Side-chain changes in a nanobody against a bacterial tetratricopeptide repeat protein

The starting design was a 113-residue nanobody, set against a largely helical surface of a bacterial tetratricopeptide repeat protein. All structures and binding changes here were computed by a model that judges predicted interfaces, and none was measured.

Target sequence: MNFEAFTNSLSQAVPSKELSVYLQSLWYDGKGDWNKAHTIIQDMEDETGSWIHAYLHRKEGDKWNANYWYTRASKSMPHYDLEQEWEEIVKALL

Starting nanobody: QVQLQESGGGLVQPGGSLRLSCAASGTSSSIFAMGWYRQAPGKERELVASIYTRYATSYAESVEGRFTISRDNVKNTLYLQMNSLKPEDTAMYYCRDESSKSWGQGTQVTVSS

Modelled complex:
């Protein structure tokens, strides 16, 4: 599925079962359900899980915790907006 | 806690236009997934338009092609442009932040000759 199809799916009630656990987390965040997004990803400690985890903490304003997870993802906190980062992560995982 | 304040409602003739605004304030939560809802007297509140990302919007069938949802992330403001208004669009209009499930107080739109 491409980025347009992924974003269009946000109008649906649930994510496609074909999506990876990472993309399901980002799907719920895009839908406005931060808590579900965080619950899905919170125990994932690989670089991809850490990147999403960092993004979610940046979104809630917890920059100290966000920096911890960006470091584990081998990244630094972006200077561009949250919606652009969401798009970047989704595109990297599609 | 996000606080939402709608404005821009009023009395307009059929075929006219209005632009509703919803200013978001409060905590540092960014507006991301938002919706416009409306409630006519004696009816349940219904979804009119949603915006999930700058790329993804959806509309109720009754307003598609006439209404446009948008947002300004710098001003933290959600908009609803309403064109070709009909008497059946008469309702109290509410914005909602889908993340916090917060509602505004509403703005009245009345379409009457």
């Amino acid at each position: 599925m491409n980025f347009e199809a992924f974003t269009n799916s946000l109008s649906q009630a649930v994510p496609s079962k074909e999506l990876s656990v990472y993309l399901q987390s980002l799907w719920y965040d895009g839908k406005g359900d931060w808590n579900k997004a965080h619950t899905i990803i919170q125990d994932m400690e690989d670089e991809t899980g850490s990147w999403i985890h960092a993004y979610l903490h940046r979104k809630e304003g917890d920059k100290w915790n966000a920096n911890y997870w960006y470091t584990r993802a081998s990244k630094s906190m972006p200077h561009y907006d949250l919606e652009q980062e969401w798009e970047e992560i989704v595109k990297a995982l599609l | 806690q996000v606080q939402l304040q709608e404005s821009g409602g009023g009395l307009v003739q059929p075929g006219g236009s209005l632009r509703l605004s919803c200013a978001a304030s409060g905590t540092s939560s960014s507006i991301f997934a938002m919706g416009w809802y409306r409630q006519a007297p004696g009816k349940e509140r219904e979804l009119v338009a949603s915006i999930y990302t700058r790329y993804a919007t959806s509309y109720a069938e009754s307003v598609e092609g006439r209404f446009t949802i948008s947002r300004d992330n710098v001003k933290n403001t959600l908009y609803l442009q309403m064109n070709s208004l009909k008497p059946e669009d008469t309702a109290m209009y509410y914005c909602r932040d889908e993340s916090s499930k917060s509602w505004g107080q509403g703005t009245q739109v009345t379409v009457s000759s």

Residues are numbered sequentially along each chain, without an antibody numbering scheme. In CDR1, the nanobody's F32 lay against the target's K59, E83 and W86. In CDR2, Y52 rested on the target's L10, S11 and K31, T53 on W86, and A56 on T7. The nanobody's R54 formed a salt bridge with D81 and a backbone hydrogen bond to E83, while its Y55 met F3 and hydrogen-bonded to E87. Framework residues R71 and N73 also engaged the target's E83, and S99 in CDR3 hydrogen-bonded to the backbone of the target's G32.

Each mutant was made from the current lead, initially this design, and compared with it. All changes were in the nanobody.

The first mutant, S30T+S99F, ranked about the same as the start. Neither serine nor threonine at CDR1 position 30 touched the target steadily. F99 gave up the hydrogen bond to the target's G32 and lay against W34, K59 and E60 instead. The exchange may have been even, or the changes may have offset each other. Neither was kept.

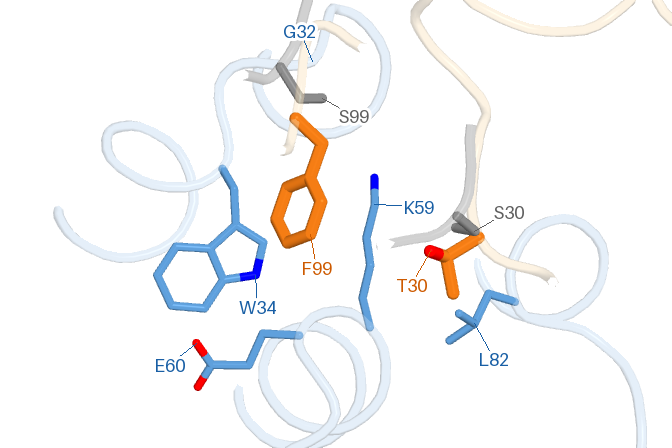
S30T+S99F near the target's G32, W34, K59 and E60, with old side chains gray, new ones orange and target residues blue. Throughout, dashed lines are the polar contacts of just the one model drawn; only those that persist from model to model count as bonds in the text.

A56Y was a predicted loss. Alanine had fitted against the target's T7, whereas the tyrosine mutant could not be placed reliably. A large ring may have been too much for that spot.

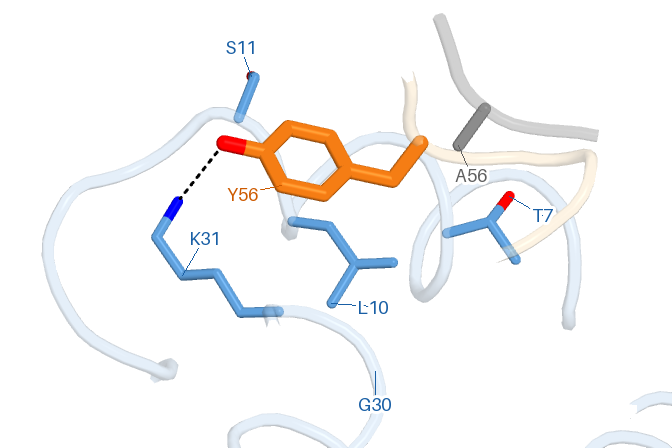
A56Y with the target's T7, L10 and S11.

Y52H ranked far worse. Tyrosine had covered the target's L10, S11 and K31, and with histidine the model found no dependable arrangement. The smaller, more polar ring was probably a poorer partner for leucine and the hydrocarbon stem of lysine.

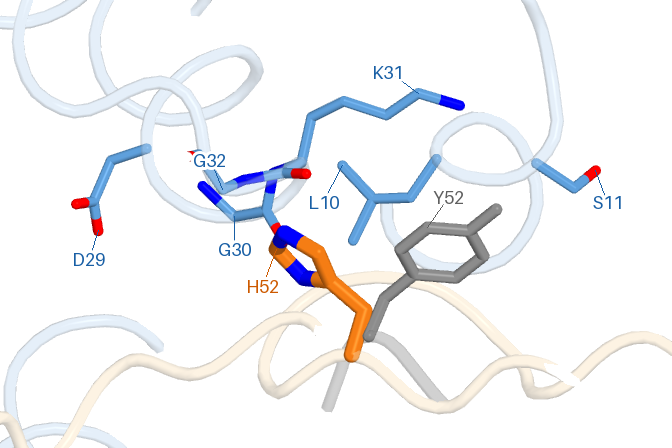
Y52H, laid onto the earlier design's pose, with the target's L10, S11 and K31.

S99N left the ranking essentially unchanged and was not adopted. Serine's hydrogen bond gave way to light contact with the target's G32 and W34, suggesting that the bond had contributed little.

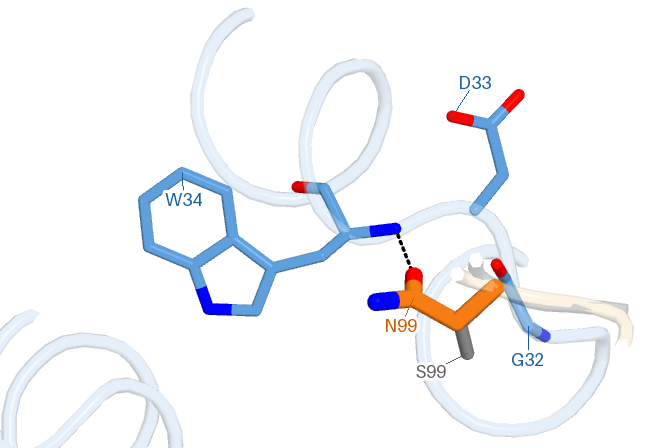
S99N with the target's G32, D33 and W34.

F32H+Y52E was much less likely to bind, by the model. It replaced both the phenylalanine against the target's K59, E83 and W86 and the tyrosine against L10, S11 and K31, and the pose became uncertain. Both patches received more polar side chains, but the blame could not be divided.

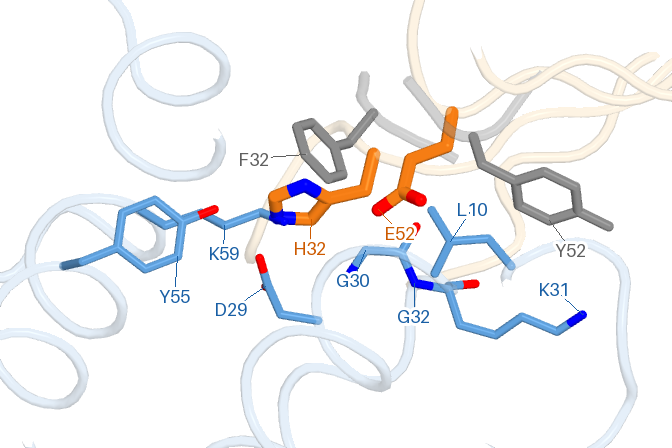
F32H+Y52E, laid onto the earlier design's pose, with the target's L10, K31, Y55 and K59.

S28E+Y52L brought a large predicted loss. S28 in CDR1 had only grazed the target's E60, while Y52 had a substantial footing, and the mutant had no trustworthy placement. Leucine may have lacked the ring's reach, or the new glutamate may have been repelled by E60.

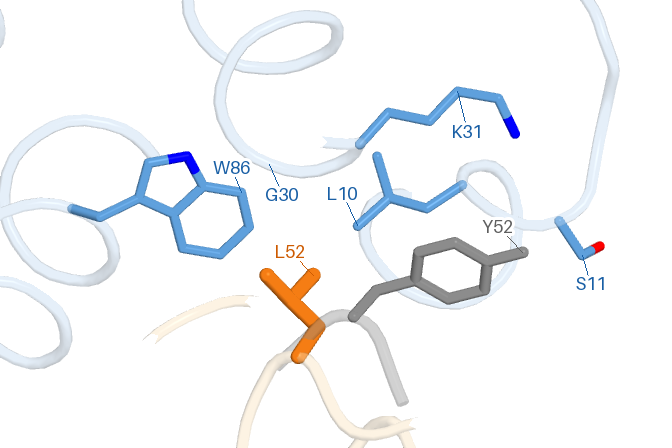
Y52L with the target's L10, S11 and K31.

F32D was predicted to bind far more weakly, and its position on the target was unresolved. A short, charged side chain replaced a ring lying against the target's W86 and beside E83. Lost nonpolar surface and charge repulsion were both plausible causes.

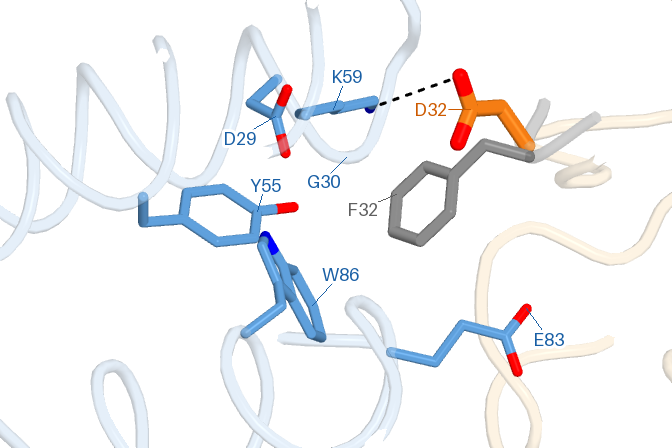
F32D with the target's K59, E83 and W86.

T53V+S99N ranked better and became the current lead. T53 had touched the target's W86, whereas V53 also met G30 and E83, and its backbone hydrogen-bonded to that of G30. N99 brushed G32, W34 and K59. Because S99N alone had been neutral, T53V was the likely source of the gain. Valine has a methyl where threonine has a hydroxyl, which may have let the loop settle closer on a nonpolar patch. The gain came even though the nanobody's Y52 lost contact with S11, and its Y55 lost both the F3 contact and the E87 hydrogen bond.

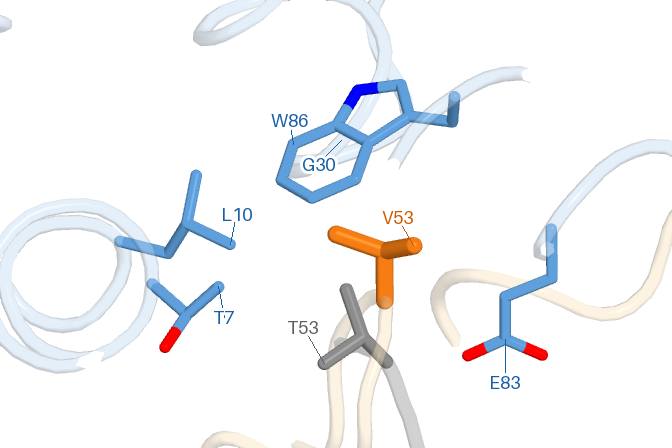
T53V with the target's G30, E83 and W86.

F32L was expected to hurt. In the current lead, phenylalanine reached the target's K59, L82, E83 and W86, but leucine retained only E83. Hydrophobicity alone seemed insufficient without the broad, flat ring.

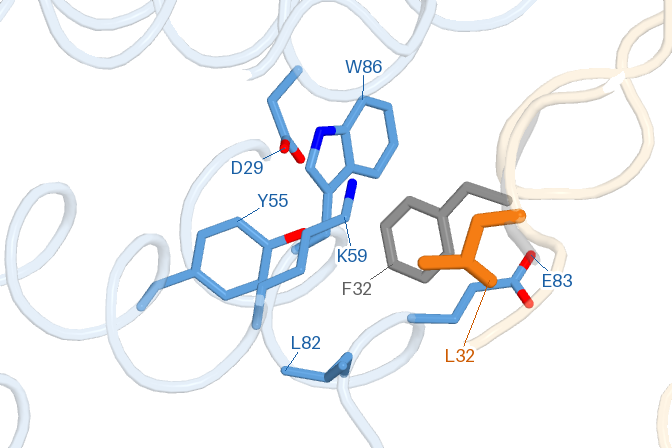
F32L with the target's K59, L82, E83 and W86.

S29Y+N99L ranked worse. In CDR1, S29 had made no steady contact, and Y29 merely skimmed the target's K59. L99 sat more firmly against W34 and K59 than asparagine had, but the nanobody's F32 lost its contact with L82. That disturbance may have outweighed the added packing, though neither change could be singled out.

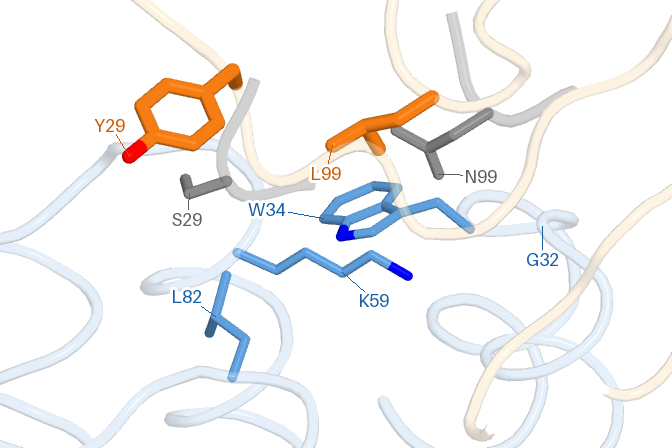
S29Y+N99L with the target's W34, K59 and L82.

With F32K came a large predicted loss. The ring's contacts with the target's K59, L82, E83 and W86 gave way to an uncertain pose. Lysine could in principle have paired with E83, but it probably covered the patch poorly and brought a positive charge near K59.

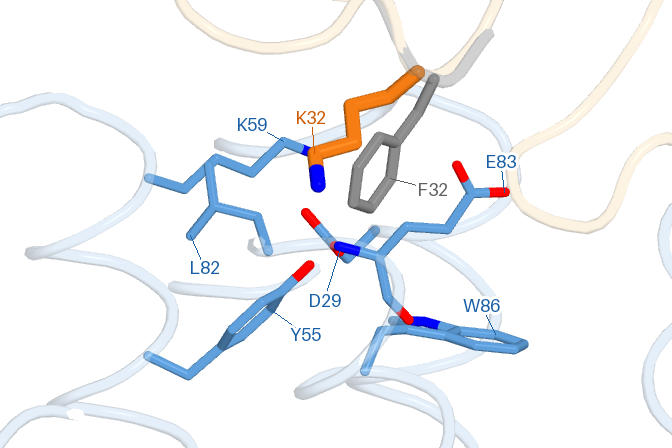
F32K, laid onto the earlier design's pose, with the target's K59, L82, E83 and W86.

Y52M was far less likely to bind, by the model. Tyrosine had still been resting on the target's L10 and K31, and the methionine mutant could not be docked with confidence. A flexible nonpolar chain apparently could not stand in for the rigid ring.

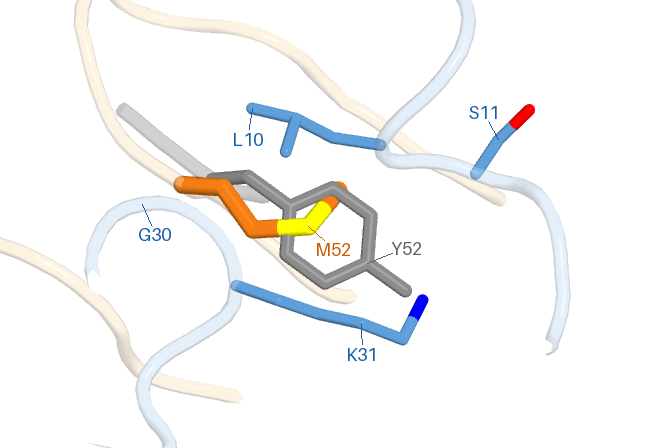
Y52M with the target's L10, S11 and K31.

A33M ranked far worse. This CDR1 alanine had lightly touched the target's G30, K31 and G32, and methionine left the complex without a reliable pose. Glycines allow a partner close to the backbone, so there was probably little room for a longer side chain.

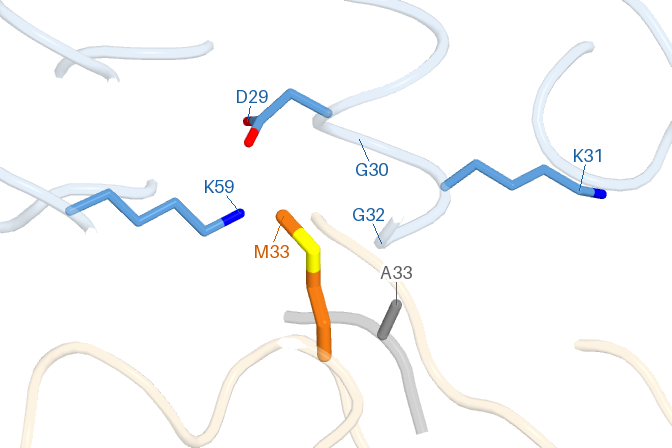
A33M with the target's G30, K31 and G32.

N99F was predicted to bind more tightly and was carried forward. Asparagine had only brushed the target's G32, W34 and K59, while phenylalanine settled against W34, K59 and E60. A ring suits tryptophan and the hydrocarbon portions of charged side chains. Yet F99 had made the same contacts in S30T+S99F without a gain, so its benefit may have depended on V53 or been masked by S30T.

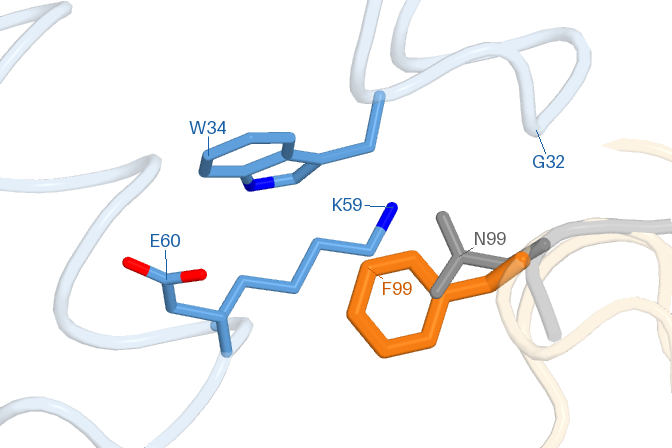
N99F with the target's W34, K59 and E60.

Y52R was expected to hurt badly. Tyrosine's contacts with the target's L10 and K31 were replaced by no well-defined arrangement. Like charges may have clashed at K31, but the losses with histidine and methionine pointed to a broader need for tyrosine's shape.

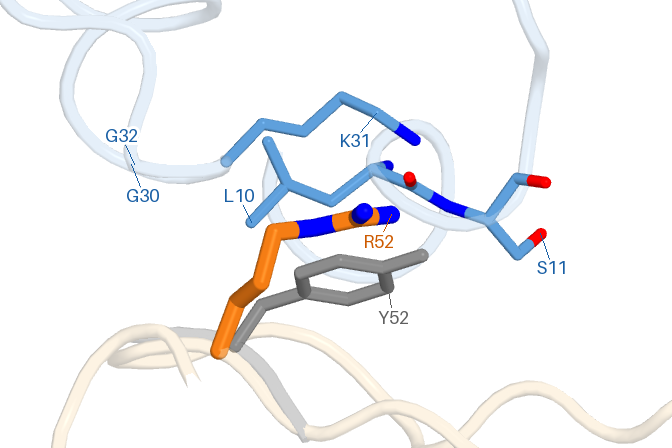
Y52R, laid onto the earlier design's pose, with the target's L10, S11 and K31.

F99H ranked worse. Histidine kept the contacts with the target's W34 and K59 but lost E60. Its smaller, more polar ring presumably covered this surface less well.

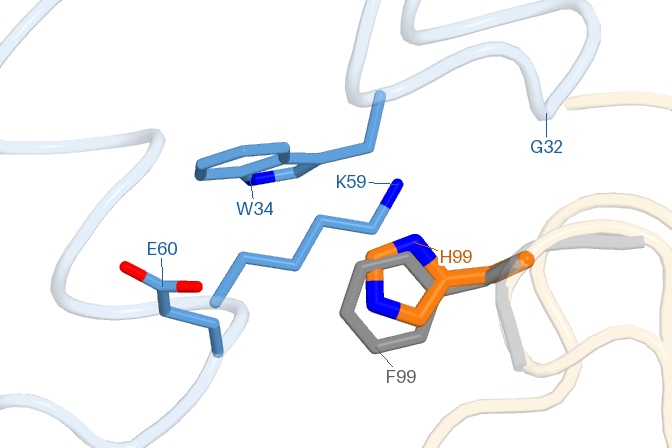
F99H with the target's W34, K59 and E60.

F32K, now made in the lead carrying F99, was again predicted to bind far more weakly. Removing the ring from the target's K59, L82, E83 and W86 once more left the pose in doubt, and the added CDR3 packing did not compensate.

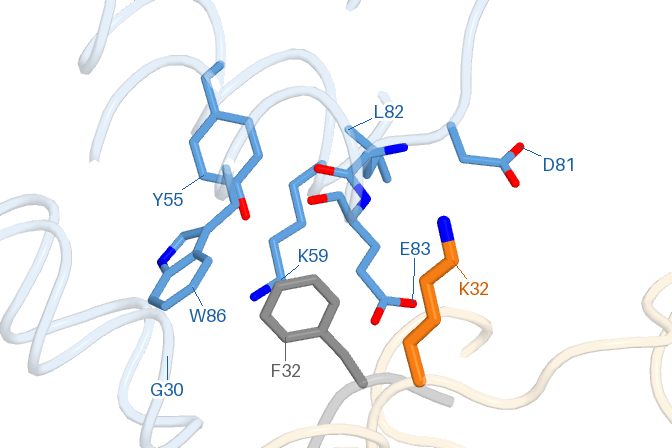
F32K with the target's K59, L82, E83 and W86.

E98Y gave a predicted gain and became the current lead. In CDR3, glutamate had only grazed the target's K31 and G32, whereas tyrosine lay against G32. A flat ring can rest on the backbone that glycine leaves exposed, and removing a charge from the interface edge may also have helped.

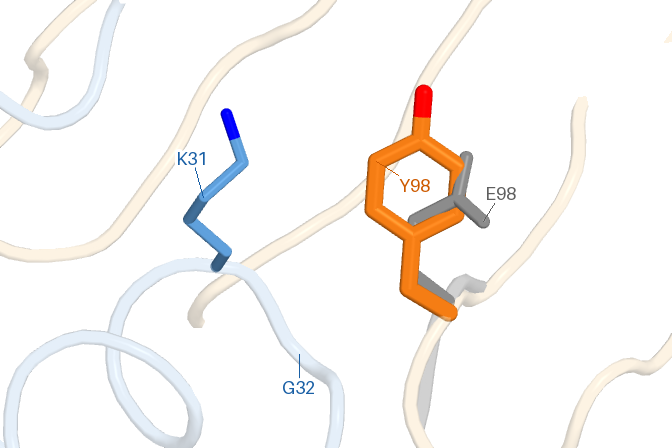
E98Y with the target's K31 and G32.

The best design overall carried T53V+E98Y+S99F, with position 99 having passed through asparagine. It ranked far better than the start, and its interface was predicted with confidence.

Final nanobody: QVQLQESGGGLVQPGGSLRLSCAASGTSSSIFAMGWYRQAPGKERELVASIYVRYATSYAESVEGRFTISRDNVKNTLYLQMNSLKPEDTAMYYCRDYFSKSWGQGTQVTVSS

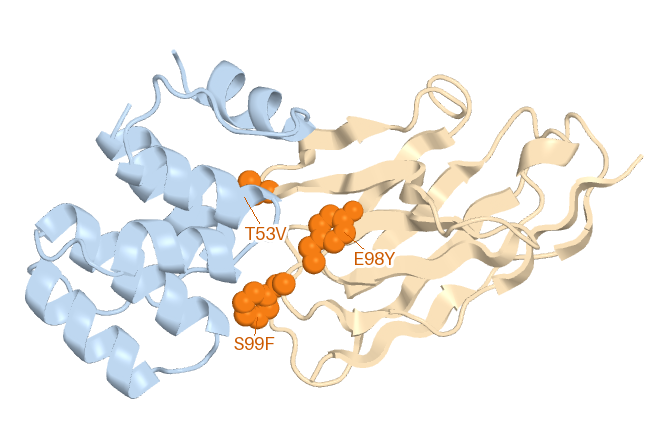
The whole final complex, with the target pale blue, the nanobody pale orange and side chains that differ from the start as orange spheres.

The predictions favored an interface built on aromatic rings. The nanobody's F32 covered the target's K59, E83 and W86, and its Y52 covered L10 and K31. Every mutant that replaced either ranked lower, whether the substitute was charged, polar or aliphatic. Between those patches, the model preferred a compact nonpolar valine at 53, against the target's G30, E83 and W86. In CDR3, it favored tyrosine at 98 over the target's G32 and, in the V53 background, phenylalanine at 99 against W34, K59 and E60.

The nanobody's R54 and R71 ended in salt bridges with the target's E87 and E83 respectively, although neither arginine was varied. Its A33 and A56, finally against the target's K31 and L10, appeared best left small. For this surface, the predictions favored keeping the large rings at 32 and 52, avoiding charge at those positions, and avoiding bulk at 33 and 56.